# Designing a minibinder against a NusB/RsmB/TIM44 domain protein

The target is a NusB/RsmB/TIM44 domain-containing protein from a Chlamydiota bacterium.

Target sequence: MQGPLLNNPCKAVVREGIISPMLAQKKFREIILQLLFSIDMGEGKQEEILPLLMRELSVSKKIVTQAFERATSIWEKRQSLDQKIGELSQTYDFTRIGRVEQNVLRLGVYELEAQEIDHEVAIAEAIRLARKFASPEAASFVNAILHHAAFPV

Starting binder: MSFEEFAKLVTEGGDLKEIAEYVIENAGGEIAELARRAYEEYVEAKKETPQVARLFSIMVRLVAPRYVREQ

A model of the two together, with the target as the first chain:
């Protein structure tokens, strides 16, 4: 066996800012969504929410702490994210978008702007979250908005 | 149910309906309204979409300790 198997995922991950494998990223996003939803609804106290999520979702303190830091970063940018979502959804009644859909869109736009992952991956994950935690109609809406965000005309 | 029994249910992660109804009936303002809305969404989602139901049940369980602290 002569060819070096360039099996150095650390370099690729560091270069793109990707921290974990794809399955871990799916669960990680679901935790972020729960955190964003809880914070949005007025319940963001870390000392209460982290132990509850560890128990309810059977996840480690390390994972929920990292997800809390990411959710907080997204929440701090919510005004700019919401403004962009509003501009991209001008043909829809934004007051009819539920809290779940709003936070899926916040996470999605945040990931597109960070450019840490492929736009198609970010869009696919947002669609998956919307379908899982809202509805097929919400997933179609999220798809349209995020595709517009990723490929502006 | 007494407040002491309620506080124990909250600490132990007891029955969600008992927790929600106590908060809705005894708390004021935003705490009661948040618990009511979250519990109503939980009941509806529980019928067919358990992952959505869990999202709202977690909200009810987050509101309850807030009420306990205010007492």
């Amino acid at each position: 066996m002569q060819g070096p198997l360039l099996n150095n995922p650390c370099k690729a991950v560091v270069r793109e800012g990707i921290i974990s494998p794809m399955l871990a990223q799916k669960k990680f996003r679901e935790i972020i969504l729960q955190l964003l939803f809880s914070i949005d609804m007025g319940e963001g106290k870390q000392e209460e929410i982290l132990p509850l999520l560890m128990r309810e979702l059977s996840v480690s303190k390390k994972i929920v702490t990292q997800a809390f830091e990411r959710a907080t970063s997204i929440w701090e940018k919510r005004q700019s994210l919401d403004q962009k979502i509003g501009e991209l959804s001008q043909t829809y009644d934004f007051t009819r978008i539920g809290r779940v859909e709003q936070n899926v869109l916040r996470l999605g736009v945040y990931e597109l702007e960070a450019q840490e992952i492929d736009h198609e991956v970010a869009i696919a994950e947002a669609i998956r979250l919307a379908r899982k935690f809202a509805s097929p109609e919400a997933a179609s809406f999220v798809n349209a908005i995020l595709h517009h965000a990723a490929f502006p005309v | 149910m007494s407040f002491e029994e309620f506080a124990k249910l909250v600490t132990e992660g007891g029955d969600l309906k008992e927790i929600a109804e106590y908060v809705i009936e005894n708390a004021g303002g935003e705490i009661a309204e948040l618990a009511r809305r979250a519990y109503e969404e939980y009941v509806e989602a529980k019928k067919e979409t358990p992952q959505v139901a869990r999202l709202f049940s977690i909200m009810v369980r987050l509101v309850a300790p807030r009420y306990v602290r205010e007492q």

All structures and binding outcomes here are computed predictions, not laboratory measurements.

## Trial 1

Problem: What does I to F at position 58, in the binder's fourth helix, do?

Solution: Predicted affinity is lower. I58 rests against target Q34, L53 and E56, where a rigid ring may fit poorly, though the variant cannot be placed reliably.

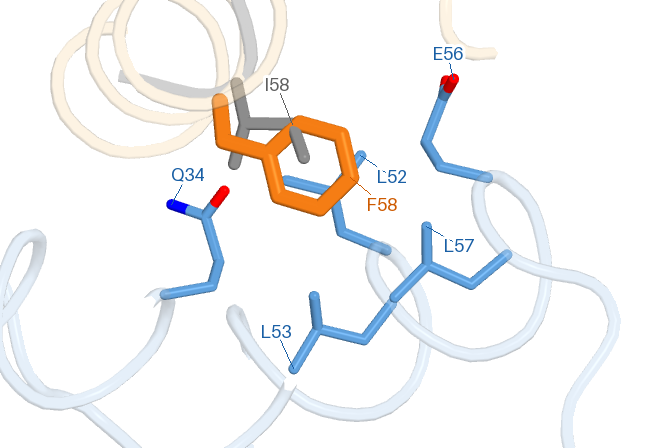
I to F at position 58 near target Q34, L53 and E56, with the old side chain gray, the new orange and target residues blue. Each close-up shows one of several predicted models, with close polar atoms joined by dashes; the text follows the consensus of the predictions, so the two can differ.

## Trial 2

Problem: How does L to F at position 62, one turn along, fare?

Solution: The modelled interaction gets weaker. L62 nestles among target E43, I49 and L52. Phenylalanine's placement is uncertain, but it is also hydrophobic, which suggests that size or shape matters.

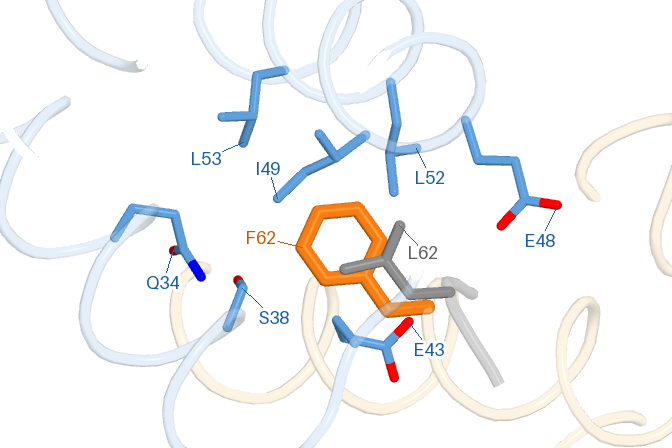
L to F at position 62, with target E43, I49 and L52.

## Trial 3

Problem: What follows from V to W at position 52 with M to N at position 59, both in helix 4?

Solution: The pair is computed to be strongly unfavorable. V52 touches target F133, while M59 spans target F37, S38, M41 and E43. Tryptophan may crowd its site or asparagine fall short; the structure is uncertain, and neither change is isolated.

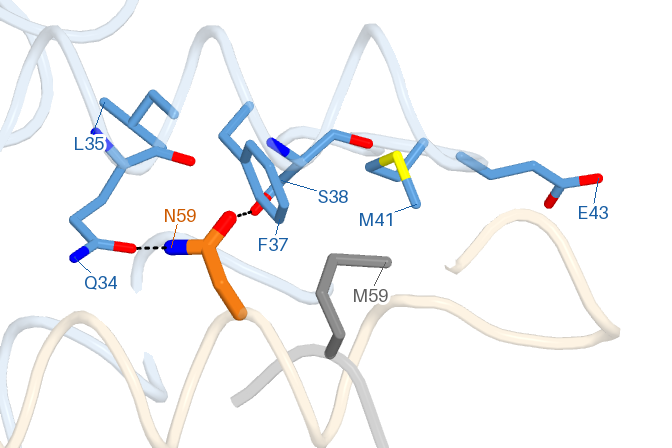
M to N at position 59, with target F37, S38 and M41.

## Trial 4

Problem: What about L to K at position 62?

Solution: This is predicted to diminish binding sharply. No dependable structure emerges, but placing a charge against target I49 and L52, where leucine sits, plausibly costs more than nearby target E43 repays.

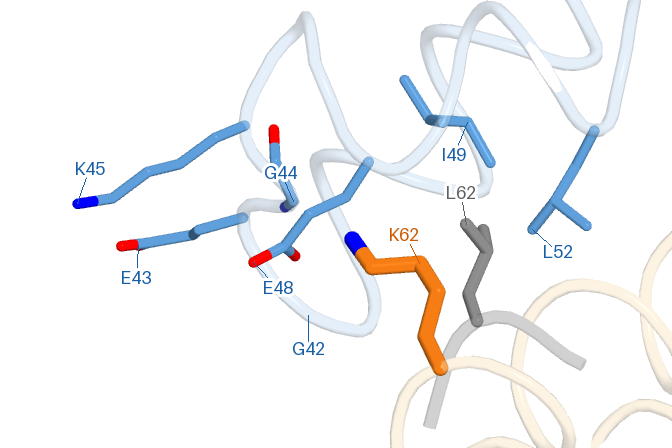
L to K at position 62, with target E43, I49 and L52.

## Trial 5

Problem: How does R to H at position 69, late in helix 4, compare?

Solution: The change is predicted to destabilize the complex. R69 forms a salt bridge with target E48, despite the like charge of target K45 nearby. Histidine, shorter and mostly neutral, probably loses that bridge, although its position is unresolved.

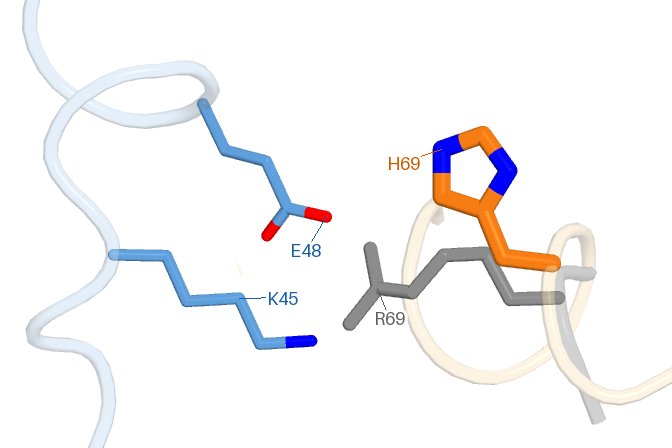
R to H at position 69, with target K45 and E48.

## Trial 6

Problem: What does L to F at position 34, in the binder's third helix, do?

Solution: Predicted affinity is much lower. Binder L34 touches only E43 on the target, and the variant has no trustworthy placement, so contacts do not explain so large a loss.

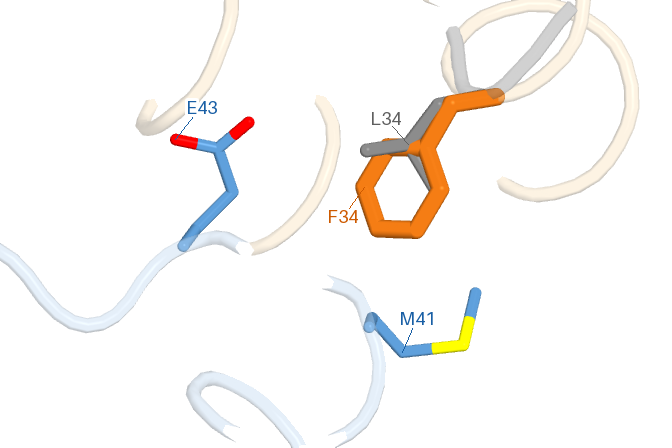
L to F at position 34, overlaid on the earlier design's pose, with target M41 and E43.

## Trial 7

Problem: What happens with R to Y at position 69?

Solution: It is computed to be unfavorable. The geometry is uncertain, but tyrosine, like histidine, lacks arginine's steady positive charge, again suggesting that the bridge to target E48 matters.

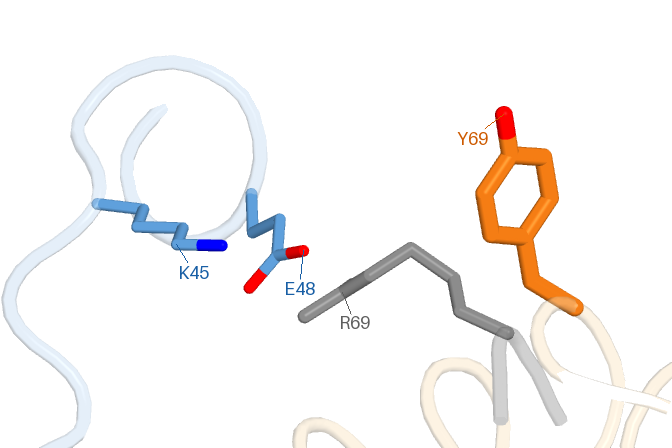
R to Y at position 69, with target K45 and E48.

## Trial 8

Problem: How does L to H at position 62 fare?

Solution: The modelled interaction gets far weaker, with no reliable arrangement. Like lysine, polar histidine does more harm than phenylalanine, implying that target I49 and L52 prefer a nonpolar neighbor. The start remains the running best.

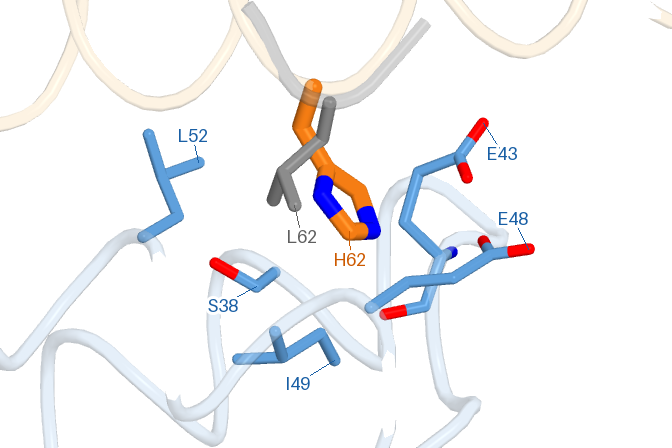
L to H at position 62, with target E43, I49 and L52.

## Trial 9

Problem: What does Q to G at position 51, early in helix 4, do?

Solution: It is predicted to boost binding greatly. Q51 lies against target K132 and F133 and hydrogen bonds to the K132 backbone; glycine only grazes them. However, binder L55 gains contacts with target V100 and F133, so removing the side chain may let the helix settle closer. This becomes the running best.

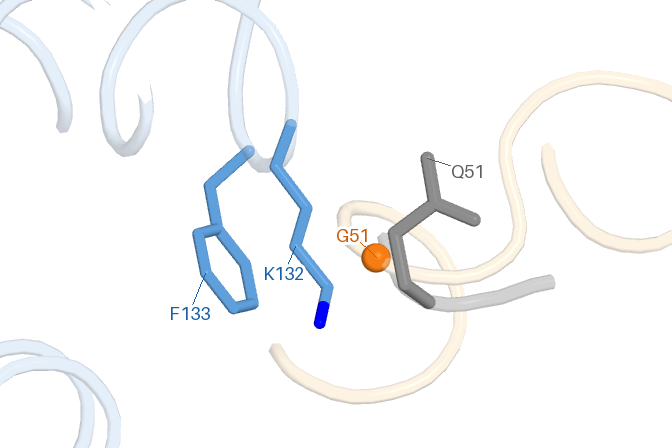
Q to G at position 51, with target K132 and F133.

## Trial 10

Problem: What follows from L to F at position 55 with I to V at position 58, midway along helix 4?

Solution: Together they are predicted to destabilize the complex severely. F55 gains target L33 and a backbone hydrogen bond with target Q34, but loses leucine's contacts with target F37 and V100. V58 trades target L53 for E56. The binder shifts, and its F56 also leaves target F37. Disrupted hydrophobic packing is a likely cause, though neither change can be blamed alone.

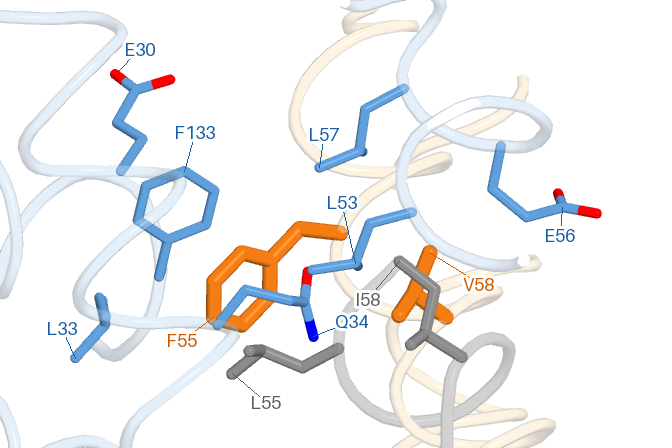
L to F at position 55 and I to V at position 58, with target L33, Q34, E56 and F133.

## Trial 11

Problem: How does R to Y at position 54, in helix 4, compare?

Solution: Predicted affinity is far lower. R54 leans on target L57, whereas tyrosine hydrogen bonds to target Q34. Binder I58 exchanges target Q34 for L52, and binder V52 loses target F133. The new bond apparently cannot offset the disturbed packing.

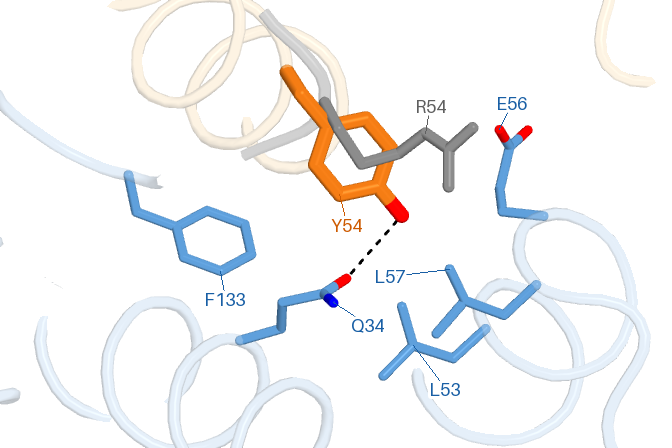
R to Y at position 54, with target Q34 and L57.

## Trial 12

Problem: What about G to Y at position 51?

Solution: This is computed to be highly unfavorable. Tyrosine engages target K132 and F133 more fully than glycine, but binder L55, R61 and R69 lose packing against target V100, E56 and K45, respectively. As with glutamine, bulk here may prop the helix away.

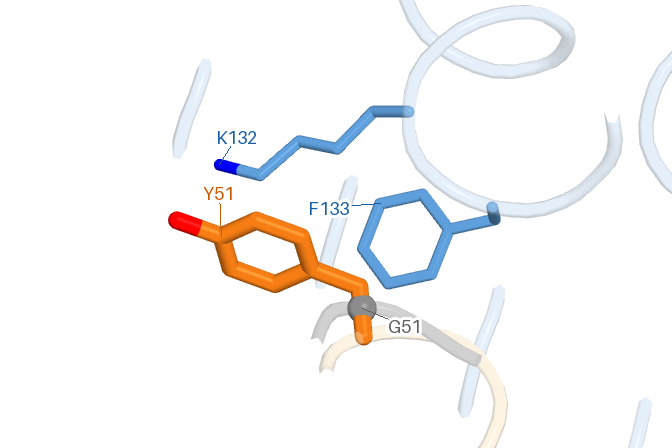
G to Y at position 51, with target K132 and F133.

## Trial 13

Problem: What results from M to Q at position 59 with R to K at position 61, both in helix 4?

Solution: Predicted affinity is essentially unchanged, and the running best stays. Q59 keeps target M41 and hydrogen bonds to target S38, perhaps compensating for lost packing on target F37 and E43. K61 preserves arginine's contact with target L52 and salt bridge to target E56.

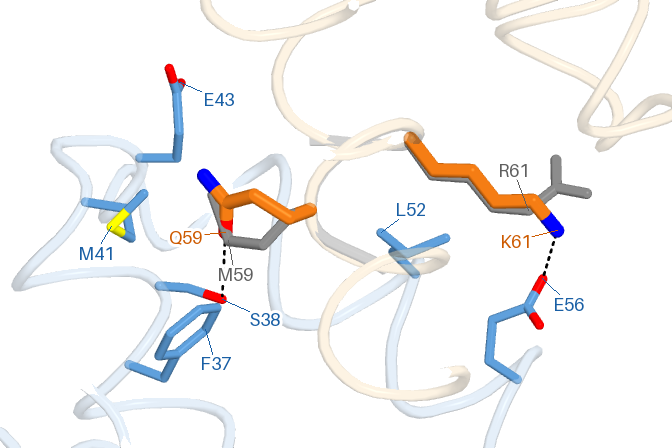
M to Q at position 59 and R to K at position 61, with target S38, M41, L52 and E56.

## Trial 14

Problem: What does M to G at position 59 do?

Solution: The modelled interaction gets much weaker. Glycine scarcely reaches target F37 and M41, which methionine covers. The binder shifts, and its F56, I58 and R61 lose contacts, suggesting that a long side chain here steadies the helix.

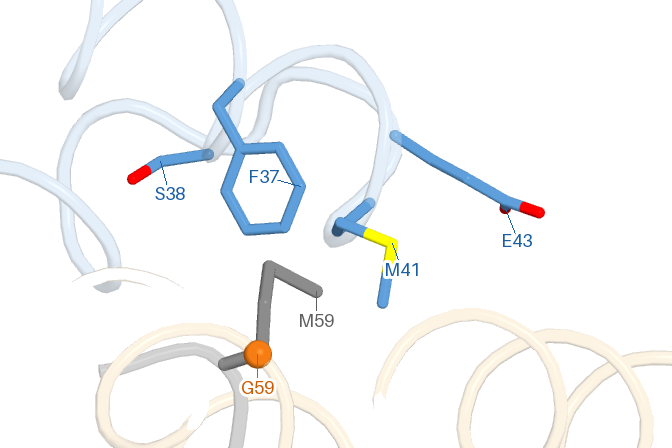
M to G at position 59, with target F37, S38 and M41.

## Trial 15

Problem: How does T to K at position 11, in helix 1, fare alongside V to L at position 52?

Solution: The pair is predicted to stabilize the complex and joins the running best. T11 only brushes target R55, whereas K11 makes a backbone hydrogen bond with it. Binder L52 touches target F133 more lightly than valine does, and binder L55 loses target V100. The new bond may explain the gain, but neither change is tested alone.

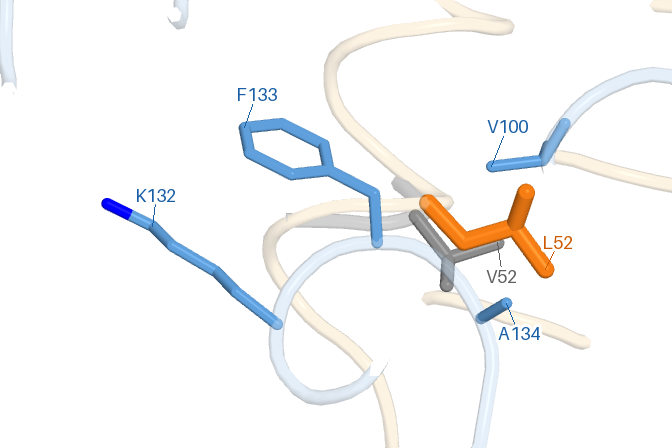
V to L at position 52, with target V100, K132 and F133.

## Trial 16

Problem: What happens with P to R at position 65, in helix 4?

Solution: Predicted affinity is higher, and the change is carried forward. Proline simply rests on target E48; arginine forms a salt bridge with it and reaches target L52, while binder L62 also gains target E48. These additions seem to outweigh repulsion from nearby target R55.

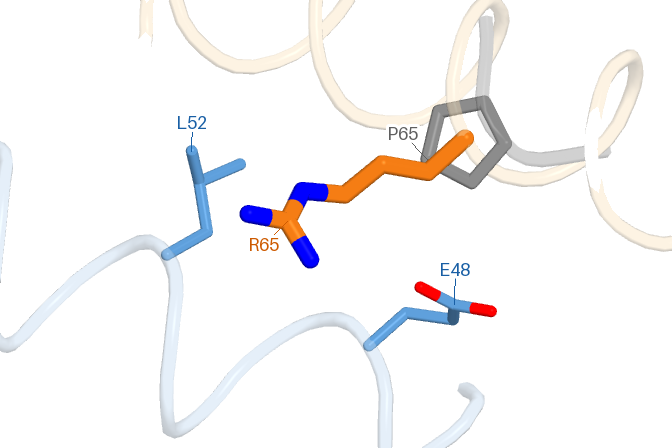
P to R at position 65, with target E48 and L52.

## Trial 17

Problem: What does R to K at position 61 do alone?

Solution: It is computed to be about neutral and is not kept. Both side chains lie against target L52 and form a salt bridge with target E56, so either long, positive residue appears to serve.

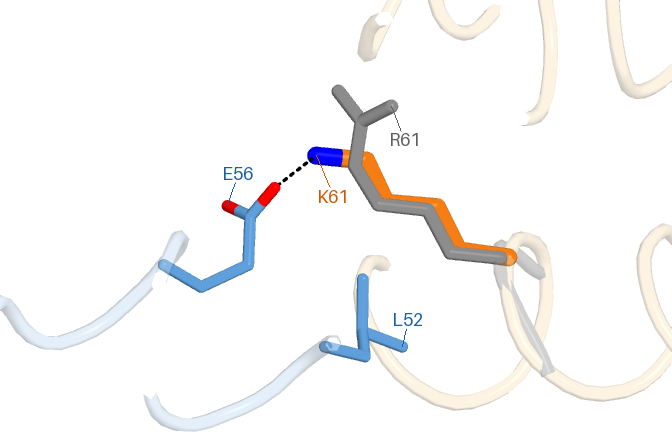
R to K at position 61, with target L52 and E56.

## What this target wants from a binder

The overall best design, from trial 16, carries K11, G51, L52 and R65 and has far higher predicted affinity than the start.

Final binder: MSFEEFAKLVKEGGDLKEIAEYVIENAGGEIAELARRAYEEYVEAKKETPGLARLFSIMVRLVARRYVREQ

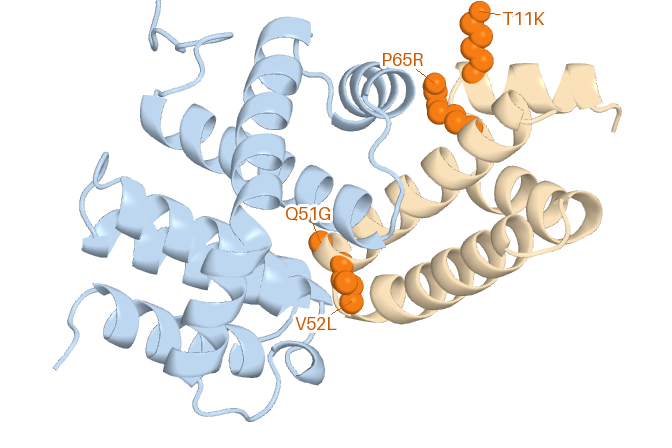
The final complex, with the target pale blue, the binder pale orange and side chains that differ from the start as orange spheres.

Helix 4 carries most of this confidently modelled interface. The predictions favor aliphatic side chains at its center: binder L55 against target F37 and F133, I58 against target L53, and L62 against target I49 and L52. Position 59 appears to need length, with methionine retained and glutamine tolerated alongside K61. At position 51, glycine is favored over either larger residue.

Around this center, the predictions favor positive binder residues facing target glutamates: R or K at 61 for E56, and R at 65 and 69 for E48. Binder R66 also pairs with target E43, though it is never varied. K11 and L52 are favored as a pair.

The predictions argue against the aromatic replacements tried at binder positions 34, 51, 54, 58, 62 and 69, polar residues at 62, and glycine at 59. They also caution against adding a hydrogen bond at the expense of packing elsewhere along the helix.